Engineer: The starting design is a nanobody against 2-dehydro-3-deoxyphosphogluconate aldolase from Solibacillus, with each chain numbered sequentially.

Target: MRSAMMNTLEHLKKYPIISILRRLPQENCLKAVQALYEGGIRSVEITADSDDILSTIGEIKMRYPSMKVGAGTVLSVDMAEQLLDCRVDFMLSPVVNKTVIQKVVMNNCIMIPGAFTPTEVLEAYEAGAQIIKLFPAHFLGSKFIKDLSGPLPFIPCAPTGGIDSSNILEYLEAGAHCLGVSSAFPTHSKTIGDNEYQEIVRKALEITAIVRKFQEG

Nanobody: QVQLVESGGGSVQAGGSLRLSCAASGSISNFLFMAWFRQAPGKGREGVAVIGSSPAVTDAVKGRFTISQDNAKNTLYLQMNSLKPEDTAMYYCAAFDPNAGEGDDDEDFGFDYWGQGTQVTVSS

In silico complex, binder last:
Amino acid sequence: MRSAMMNTLEHLKKYPIISILRRLPQENCLKAVQALYEGGIRSVEITADSDDILSTIGEIKMRYPSMKVGAGTVLSVDMAEQLLDCRVDFMLSPVVNKTVIQKVVMNNCIMIPGAFTPTEVLEAYEAGAQIIKLFPAHFLGSKFIKDLSGPLPFIPCAPTGGIDSSNILEYLEAGAHCLGVSSAFPTHSKTIGDNEYQEIVRKALEITAIVRKFQEG
Amino acid sequence: QVQLVESGGGSVQAGGSLRLSCAASGSISNFLFMAWFRQAPGKGREGVAVIGSSPAVTDAVKGRFTISQDNAKNTLYLQMNSLKPEDTAMYYCAAFDPNAGEGDDDEDFGFDYWGQGTQVTVSS
């Protein structure tokens, strides 16, 4: 359990793009994950408001053993308990909820709560969170990460919201641990046809190429 | 399903001011974040200002724009001062509700509800 938690934390540093999939039917979600995997993505977040989330997480982990699968929008202890039972690799939330954070961390799972201010960042860290989601990052900018690194250099951050190929490098250079990305993967259609699938692959390849170049240089 | 309707756009000379309003069909006190975005012709949509636990604005408008809300009127505001020609854009109101089961937006800013926009034109 403790080594699995460290493995996930290291994985999110190595494969720092967490592709976010919101409210998709299972068939669309699995097809999107297939396209993301083909594009080099190895970290995904499935939002908890998906009807079949437990089954979907299980199917992704079965098909893609090297994929780390997170559950997003985890707003209650009851949902966290169900997700722990399906062995999700990490959990995310849009808010700092101390009880949810503590439940997840006490069960040796990575918790990534959302924060918008330095006070919220510190509150989440003190509650036991290993990575702090910075949301909505578009309004904070990469400067927010740099500014935090003075007083709070020990806190890994995951900027989320408005992240795409145009700004991923600046967040990585500012010291982001990982990044939440969904703007590059539009999946709102009822079906994912060939064109939609190839667009997901193309965008994923673009993003993973930026990460690879950053990590090599 | 919440509906957001922007108003208060128009044409103004550089250096002028405008106040945008966003009326919600339901209570805005339940949103974790509300925000203003803008989109200039031929450009992508970009954030302008957000309000959650505290307000923030992007660097492009810092010192010139102020976001506020009136929960009793279910209305979000954007006060725009010292307007410049580069502020010319369609301005959109957006909201984030972590408990929403609906909301479908291809743009990855993480916001669930969007208005149809109001045009702001700043002439030199």
């Amino acid at each position: 359990m403790r080594s699995a938690m460290m493995n996930t934390l290291e994985h999110l540093k190595k494969y720092p793009i967490i592709s976010i999939l919101r409210r998709l039917p299972q068939e669309n979600c699995l097809k999107a994950v297939q396209a993301l995997y083909e594009g080099g993505i190895r970290s995904v977040e499935i939002t908890a408001d998906s009807d079949d989330i437990l089954s979907t997480i299980g199917e992704i982990k079965m098909r893609y053993p090297s994929m780390k699968v997170g559950a997003g929008t985890v707003l209650s202890v009851d949902m966290a308990e169900q997700l722990l039972d399906c062995r999700v690799d990490f959990m995310l939330s849009p808010v700092v909820n101390k009880t949810v954070i503590q439940k997840v961390v006490m069960n040796n799972c990575i918790m990534i709560p959302g924060a918008f201010t330095p006070t919220e960042v510190l509150e989440a860290y003190e509650a036991g969170a290993q990575i702090i989601k910075l949301f909505p990052a578009h309004f904070l900018g990469s400067k927010f990460i740099k500014d935090l690194s003075g007083p709070l250099p020990f806190i890994p951050c995951a900027p989320t919201g408005g992240i795409d190929s145009s700004n991923i490098l600046e967040y990585l250079e500012a010291g982001a641990h990982c990044l939440g990305v969904s703007s590059a993967f539009p999946t709102h259609s009822k079906t994912i046809g060939d064109n939609e699938y190839q667009e997901i692959v193309r965008k994923a390849l673009e993003i993973t190429a930026i990460v690879r170049k950053f990590q090599e240089g | 399903q919440v509906q957001l309707v922007e108003s208060g756009g128009g044409s103004v000379q550089a250096g002028g001011s405008l106040r945008l309003s966003c009326a919600a069909s339901g209570s805005i006190s339940n949103f974790l974040f509300m925000a203003w975005f803008r989109q200039a012709p031929g450009k992508g949509r970009e954030g302008v200002a957000v309000i959650g636990s505290s307000p923030a604005v992007t660097d492009a408008v810092k010192g010139r724009f102020t976001i506020s809300q009136d929960n009793a009127k279910n209305t979000l505001y954007l006060q725009m001062n010292s307007l410049k020609p580069e502020d010319t854009a369609m301005y959109y109101c957006a909201a984030f509700d972590p408990n929403a089961g609906e909301g479908d937006d291809d743009e990855d800013f993480g916001f669930d509800y969007w208005g149809q926009g109001t045009q702001v034109t700043v002439s030199s």

How does it sit?

Analyst: All structures and outcomes here come from computation, and no affinity has been measured. The nanobody's CDRs and some framework cover a hydrophobic patch formed by target Pro94, Phe116, Phe135, Pro136 and Phe139. In CDR3, binder Asp108 hydrogen-bonds to target Gly162 and Ser182, while binder Asp112 forms salt bridges with target Arg22 and Arg23. This is our initial working design.

Engineer: CDR3's Phe109 rests against target His138 and Gly162. Does F109V sacrifice predicted binding strength?

Analyst: Yes, predicted strength drops. Valine only grazes His138, and the backbone hydrogen bonds from binder Gly47 to His138 and binder Asp108 to Gly162 disappear. The larger ring probably braces this edge of the interface.

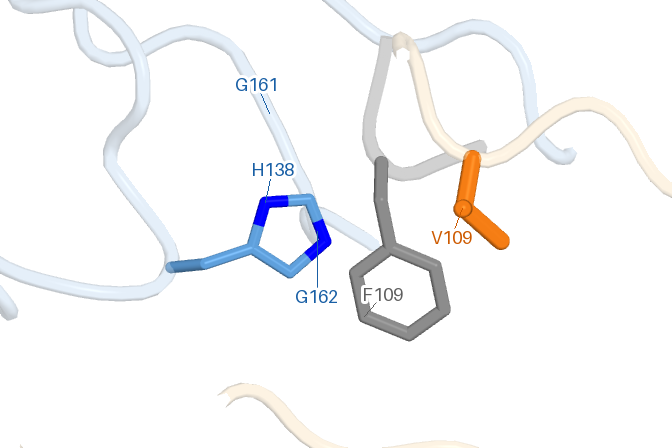
F109V beside target His138, Gly161 and Gly162, with the old side chain gray, the new one orange and target residues blue. These views use one predicted model apiece and draw its polar contacts as dashes; the discussion ignores those that don't recur across predictions.

Engineer: Phe111, also in CDR3, lies on target Pro136 and Phe139. Rank F111V against the working design: which is predicted to bind more strongly?

Analyst: The working design, by a wide margin. Val111 makes no lasting contact with the target, so it is probably too short to reach the hydrophobic patch.

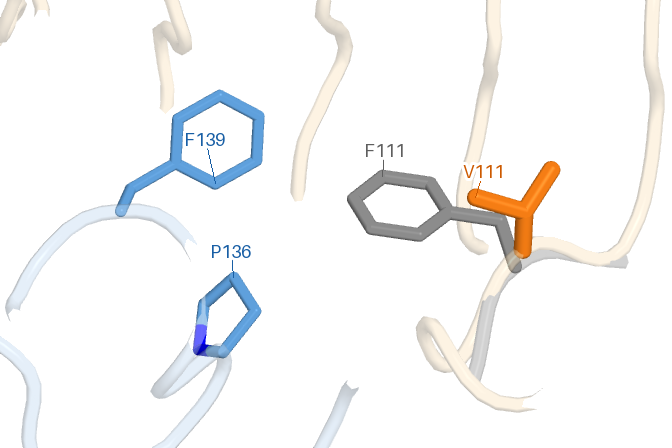
F111V with target Pro136 and Phe139.

Engineer: Take F33M, D106S and F111I together. CDR1's Phe33 contacts target Phe116, Phe135 and Pro136, Asp106 skims target Thr187, and Phe111 sits as before. What is the predicted consequence for binding?

Analyst: Predicted binding becomes much weaker. Met33 keeps only Pro136, Ser106 still skims Thr187, and Ile111 finds no stable partner. The mutations aren't separated, but isoleucine's failure to reach echoes valine's.

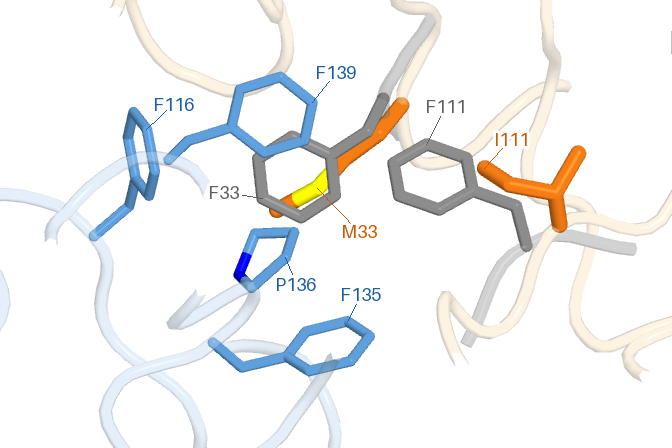
F33M and F111I with target Phe116, Phe135, Pro136 and Phe139.

Engineer: V50P changes a CDR2 residue touching target Phe116 and Phe139, and F109D replaces the ring on target His138 and Gly162. Would this variant be a stronger or weaker candidate?

Analyst: Weaker, the model suggests. Pro50 keeps valine's partners, but Asp109 only brushes target Gly161 and Gly162, and binder Ser53 loses its hydrogen bond to target Glu120. Losing the ring at 109 could account for the drop, though proline may contribute.

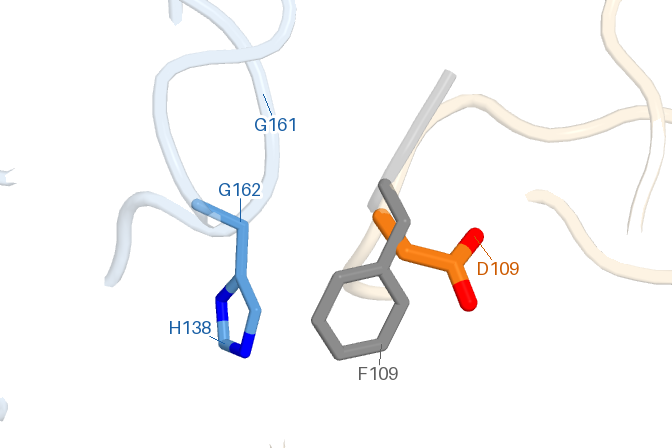
F109D with target His138, Gly161 and Gly162.

Engineer: CDR2's Ser54 lightly touches target Phe116 and Thr117. Does S54K, with F109I at the same His138 and Gly162 contact, cost predicted strength?

Analyst: Yes, the prediction is weaker. Lys54 merely grazes Phe116. Ile109 packs against His138 and hydrogen-bonds to it through the backbone, but the backbone bonds of binder Gly47 and Asp108 vanish, as with valine. Hydrophobicity alone seems insufficient at 109.

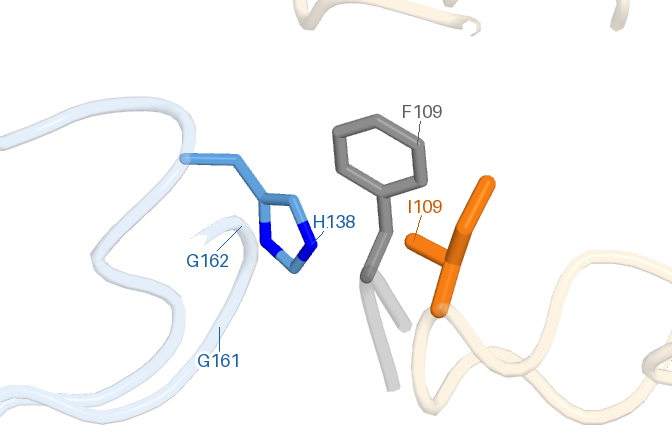
F109I with target His138, Gly161 and Gly162.

Engineer: CDR3's Asn99 just reaches target Leu75. Between N99M and the working design, which is expected to bind more strongly?

Analyst: Neither; they look equivalent in the model. Methionine settles against Leu75 and binder Asp104 meets target Arg22, but binder Asp108 loses its backbone bond to target Gly162 and its packing on Ser182. Gains and losses may cancel, and the working design stays.

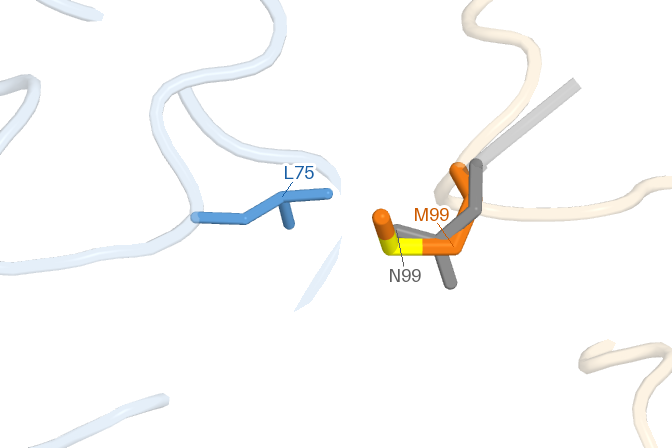
N99M with target Leu75.

Engineer: CDR1's Ala35 sits against target Phe139, while CDR3's Asp106 and Gly110 graze target Thr187 and Phe135, respectively. What do A35K, D106E and G110A do to predicted binding?

Analyst: It becomes far weaker in the prediction, and the nanobody can't be placed reliably. A long, charged lysine may fit poorly where alanine met an aromatic ring, but no single mutation can be blamed.

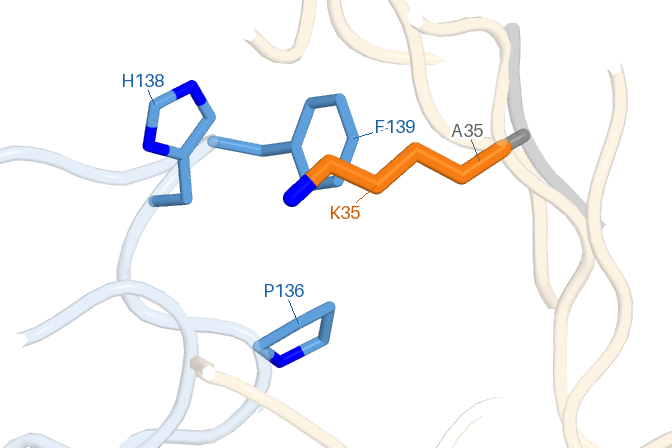
A35K near target Pro136, His138 and Phe139, with the variant laid onto the earlier design's pose.

Engineer: Asp105, in CDR3, has no persistent target contact. Would D105P make a stronger or weaker candidate?

Analyst: Stronger, by prediction, and it becomes the working design. The pose shifts. Pro105 packs against target Ile20 and Ser182 and forms a backbone hydrogen bond with Gly162. Binder Glu102 gains hydrogen bonds to target Arg22 and Thr73, although binder Leu32 leaves target Pro94 and Val95, and Ser53 releases target Glu120. Proline restricts the backbone and removes a charge, which may help the loop settle into the target.

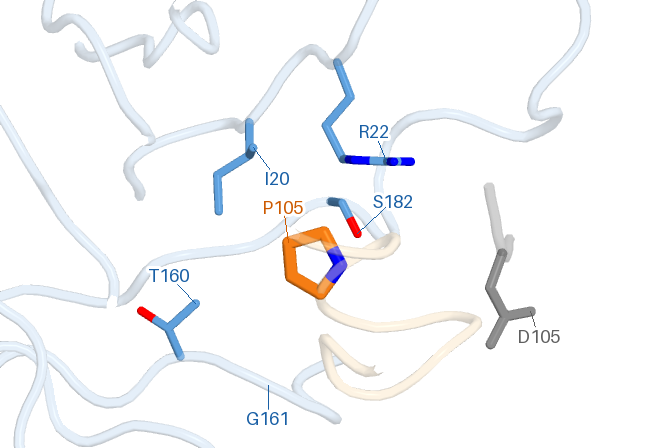
D105P with target Ile20, Arg22, Thr160, Gly161 and Ser182, the old binder laid onto the new pose.

Engineer: Binder Phe33 now touches target Phe116 and Pro136, CDR3's Phe96 lies on target Pro94 and Phe135, and Gly110 skims Phe135. Do F33N, F96W and G110R sacrifice predicted strength?

Analyst: Yes, the predicted loss is large, and no trustworthy pose emerges. Removing one ring, enlarging another and adding a charge around the hydrophobic patch could each be disruptive.

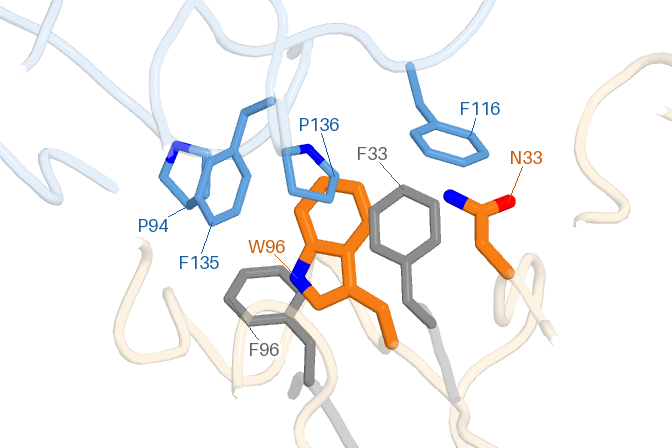
F96W and F33N with target Pro94, Phe116, Phe135 and Pro136.

Engineer: CDR2's Ala56 no longer holds a target contact, and Phe96 sits as just described. Which ranks higher for predicted binding, A56I with F96Y or the working design?

Analyst: The variant is predicted to be stronger, so both mutations carry forward. Ile56 reaches target Phe116, Tyr96 retains Pro94 and Phe135, and binder Ser53 regains its bond to target Glu120. Extra hydrophobic reach at 56 is a plausible cause, but tyrosine's share is unknown.

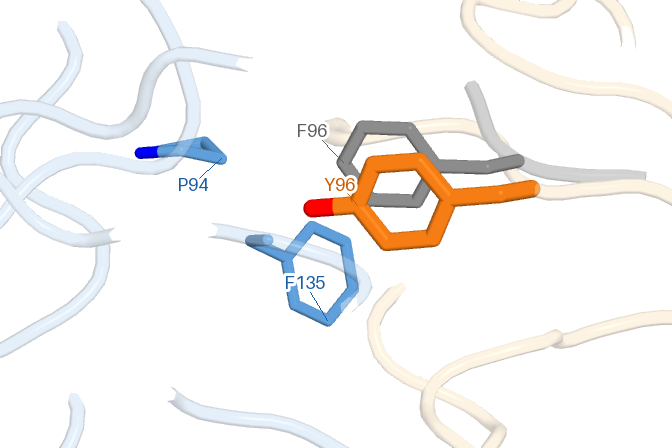
F96Y with target Pro94 and Phe135.

Engineer: In CDR3, Glu107 brushes target His188, Asp108 now lacks a stable partner, and Gly110 grazes target Phe135. What follows for predicted binding from E107D, D108K and G110M?

Analyst: Predicted binding becomes stronger, and this is the new working design. Met110 nestles among target Ile20, Arg22, Phe135, Thr160 and Ser182. Lys108 makes a salt bridge with target Asp164 and a backbone bond with Gly162, while Asp107 only skims Arg22 and Ser182. Binder Leu32 also returns to target Pro94 and Val95. Filling a pocket and pairing charges both probably help, though neither is isolated.

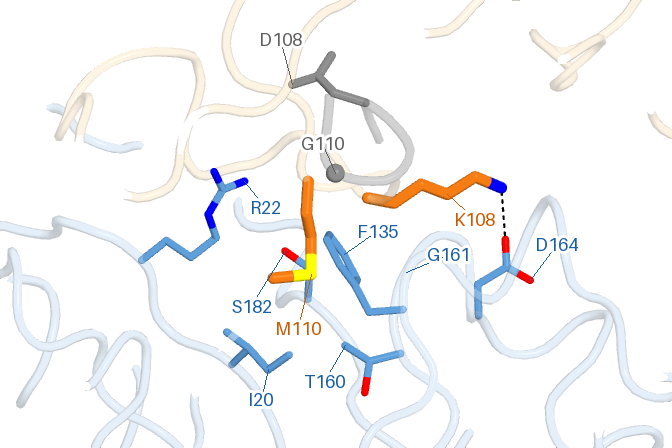
G110M and D108K with target Ile20, Arg22, Phe135, Thr160, Gly161, Asp164 and Ser182.

Engineer: CDR1's Leu32 has that Pro94 and Val95 contact, and the backbone of CDR3's Gly103 hydrogen-bonds to target Arg23. Is L32N with G103V a stronger or weaker candidate?

Analyst: Weaker, according to the prediction. Asn32 only grazes Val95. Val103 packs against Arg23, but the backbone bonds to that arginine from binder positions 102 and 103 are gone. Lost hydrophobic packing or a distorted loop could be responsible.

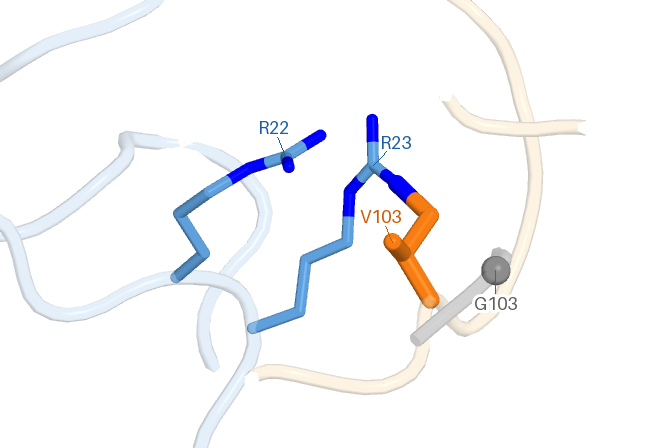
G103V with target Arg22 and Arg23.

Engineer: Binder Phe33 is back on target Phe116, Phe135 and Pro136, and Phe109 remains on target His138 and Gly162. Do F33Y and F109S give up predicted strength?

Analyst: Yes, they fall far behind in the prediction. Tyr33 keeps its partners and adds a hydrogen bond to the Phe135 backbone, whereas Ser109 makes only glancing contacts. The earlier results make the missing ring at 109 a likely contributor, without clearing tyrosine.

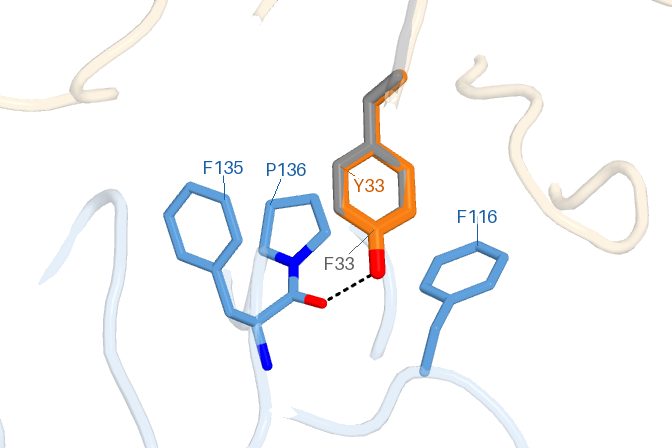
F33Y with target Phe116, Phe135 and Pro136.

Engineer: F33W changes that same binder ring, and N99L replaces the asparagine skimming target Leu75. Which is modelled as stronger, this variant or the working design?

Analyst: The working design is predicted to bind more strongly. Trp33 touches the same residues as phenylalanine and Leu99 packs against Leu75, so the contacts don't explain the drop. Methionine at 99 was neutral earlier, which tentatively points to tryptophan's bulk.

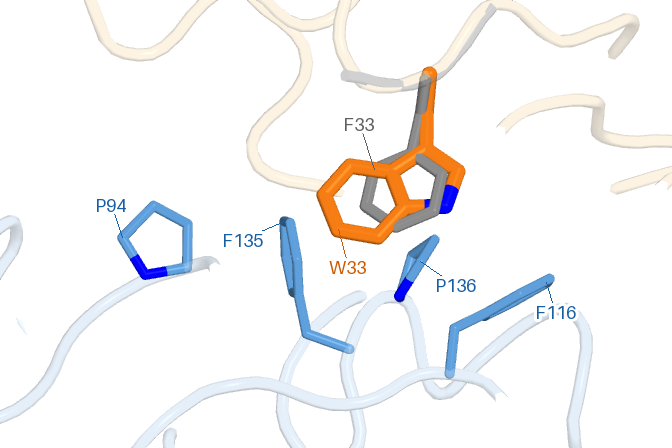
F33W with target Pro94, Phe116, Phe135 and Pro136.

Engineer: Now combine F33W with D104T and P105A. Binder Asp104 brushes target Arg22, Arg23 and His188, and Pro105 now rests on target Arg22, Leu24 and His188. What happens to predicted binding?

Analyst: It is predicted to weaken. Trp33 again keeps the ring's partners, but Thr104 has no lasting contact and Ala105 only skims target Phe185 and Thr187. Binder Glu102 also loses its backbone bond to target Arg23. The loop may loosen without proline, though the other mutations could contribute.

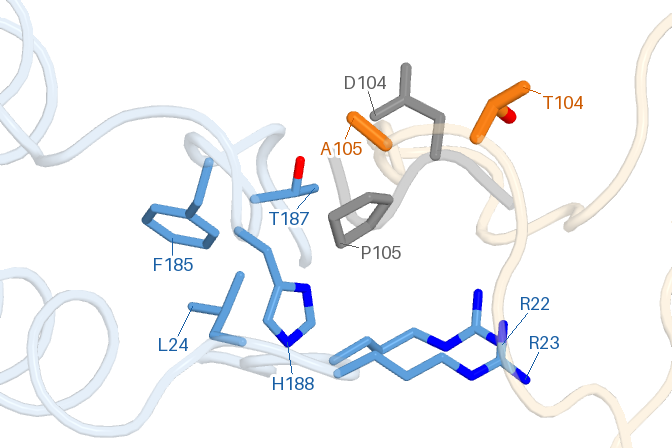
P105A and D104T with target Arg22, Arg23, Leu24, Phe185, Thr187 and His188.

Engineer: Consider F33W with F109Y and M110H. Both binder phenylalanines sit as before, and Met110 occupies the pocket by target Ile20 and Phe135. Is this a stronger or weaker candidate?

Analyst: Much weaker, as modelled. Trp33 trades target Phe116 for Pro94, while Tyr109 keeps His138 and Gly162. His110 touches Ile20 and Phe135 and bonds to Arg22 through its backbone, but no longer packs on Thr160 or Ser182. A rigid, polar ring may fill this pocket less well than flexible methionine, although the effects can't be separated.

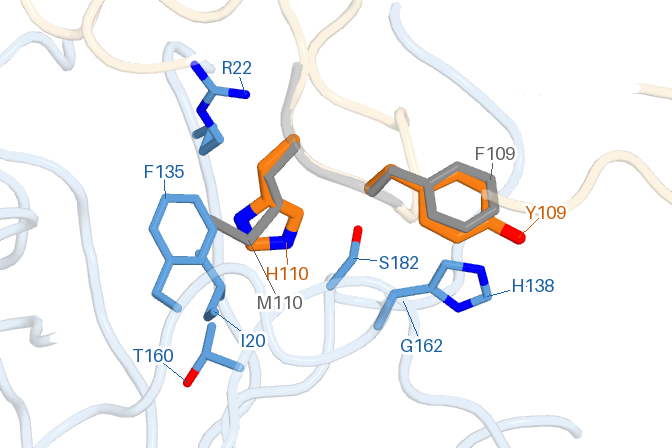
M110H and F109Y with target Ile20, Arg22, Phe135, His138, Thr160, Gly162 and Ser182.

Engineer: Which design is best overall?

Analyst: The one carrying A56I, F96Y, D105P, E107D, D108K and G110M. Its modelled interface is confident, and it is predicted to bind far more strongly than the start.

Final sequence: QVQLVESGGGSVQAGGSLRLSCAASGSISNFLFMAWFRQAPGKGREGVAVIGSSPIVTDAVKGRFTISQDNAKNTLYLQMNSLKPEDTAMYYCAAYDPNAGEGDPDDKFMFDYWGQGTQVTVSS

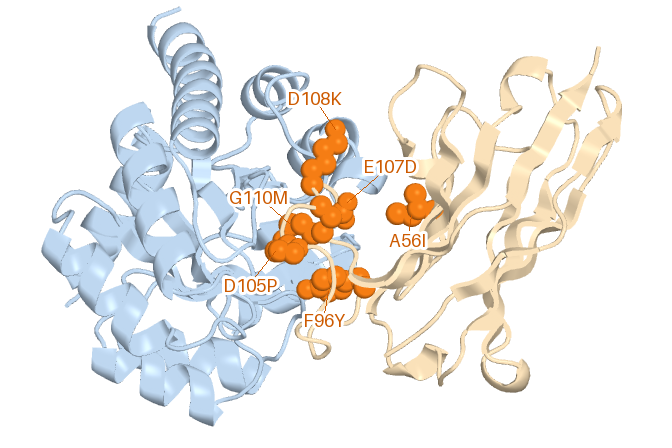
The whole final complex, with the target pale blue, the binder pale orange and side chains that differ from the start as orange spheres.

Engineer: What does this target want from a binder?

Analyst: The predictions favor phenylalanine at binder positions 33, 109 and 111, against the target surface running from Phe116 through Phe135 to Phe139. The evidence is clearest at 109 and 111, where valine alone lowers predicted binding. Around them, the favored design has hydrophobic Leu32 and Ile56, a small Ala35 and an aromatic ring at 96.

In CDR3, the predictions favor proline at 105 and, as a package with Asp107, methionine at 110 to fill the pocket by target Ile20 and lysine at 108 to meet target Asp164. Binder Gly103 and Asp112 supply a backbone bond and salt bridges to the target's arginines.

The predictions argue against shrinking those phenylalanines and, less firmly, against tryptophan at 33, lysine at 35, or arginine or histidine at 110. An added contact, as at 99, isn't enough in the model when others are lost.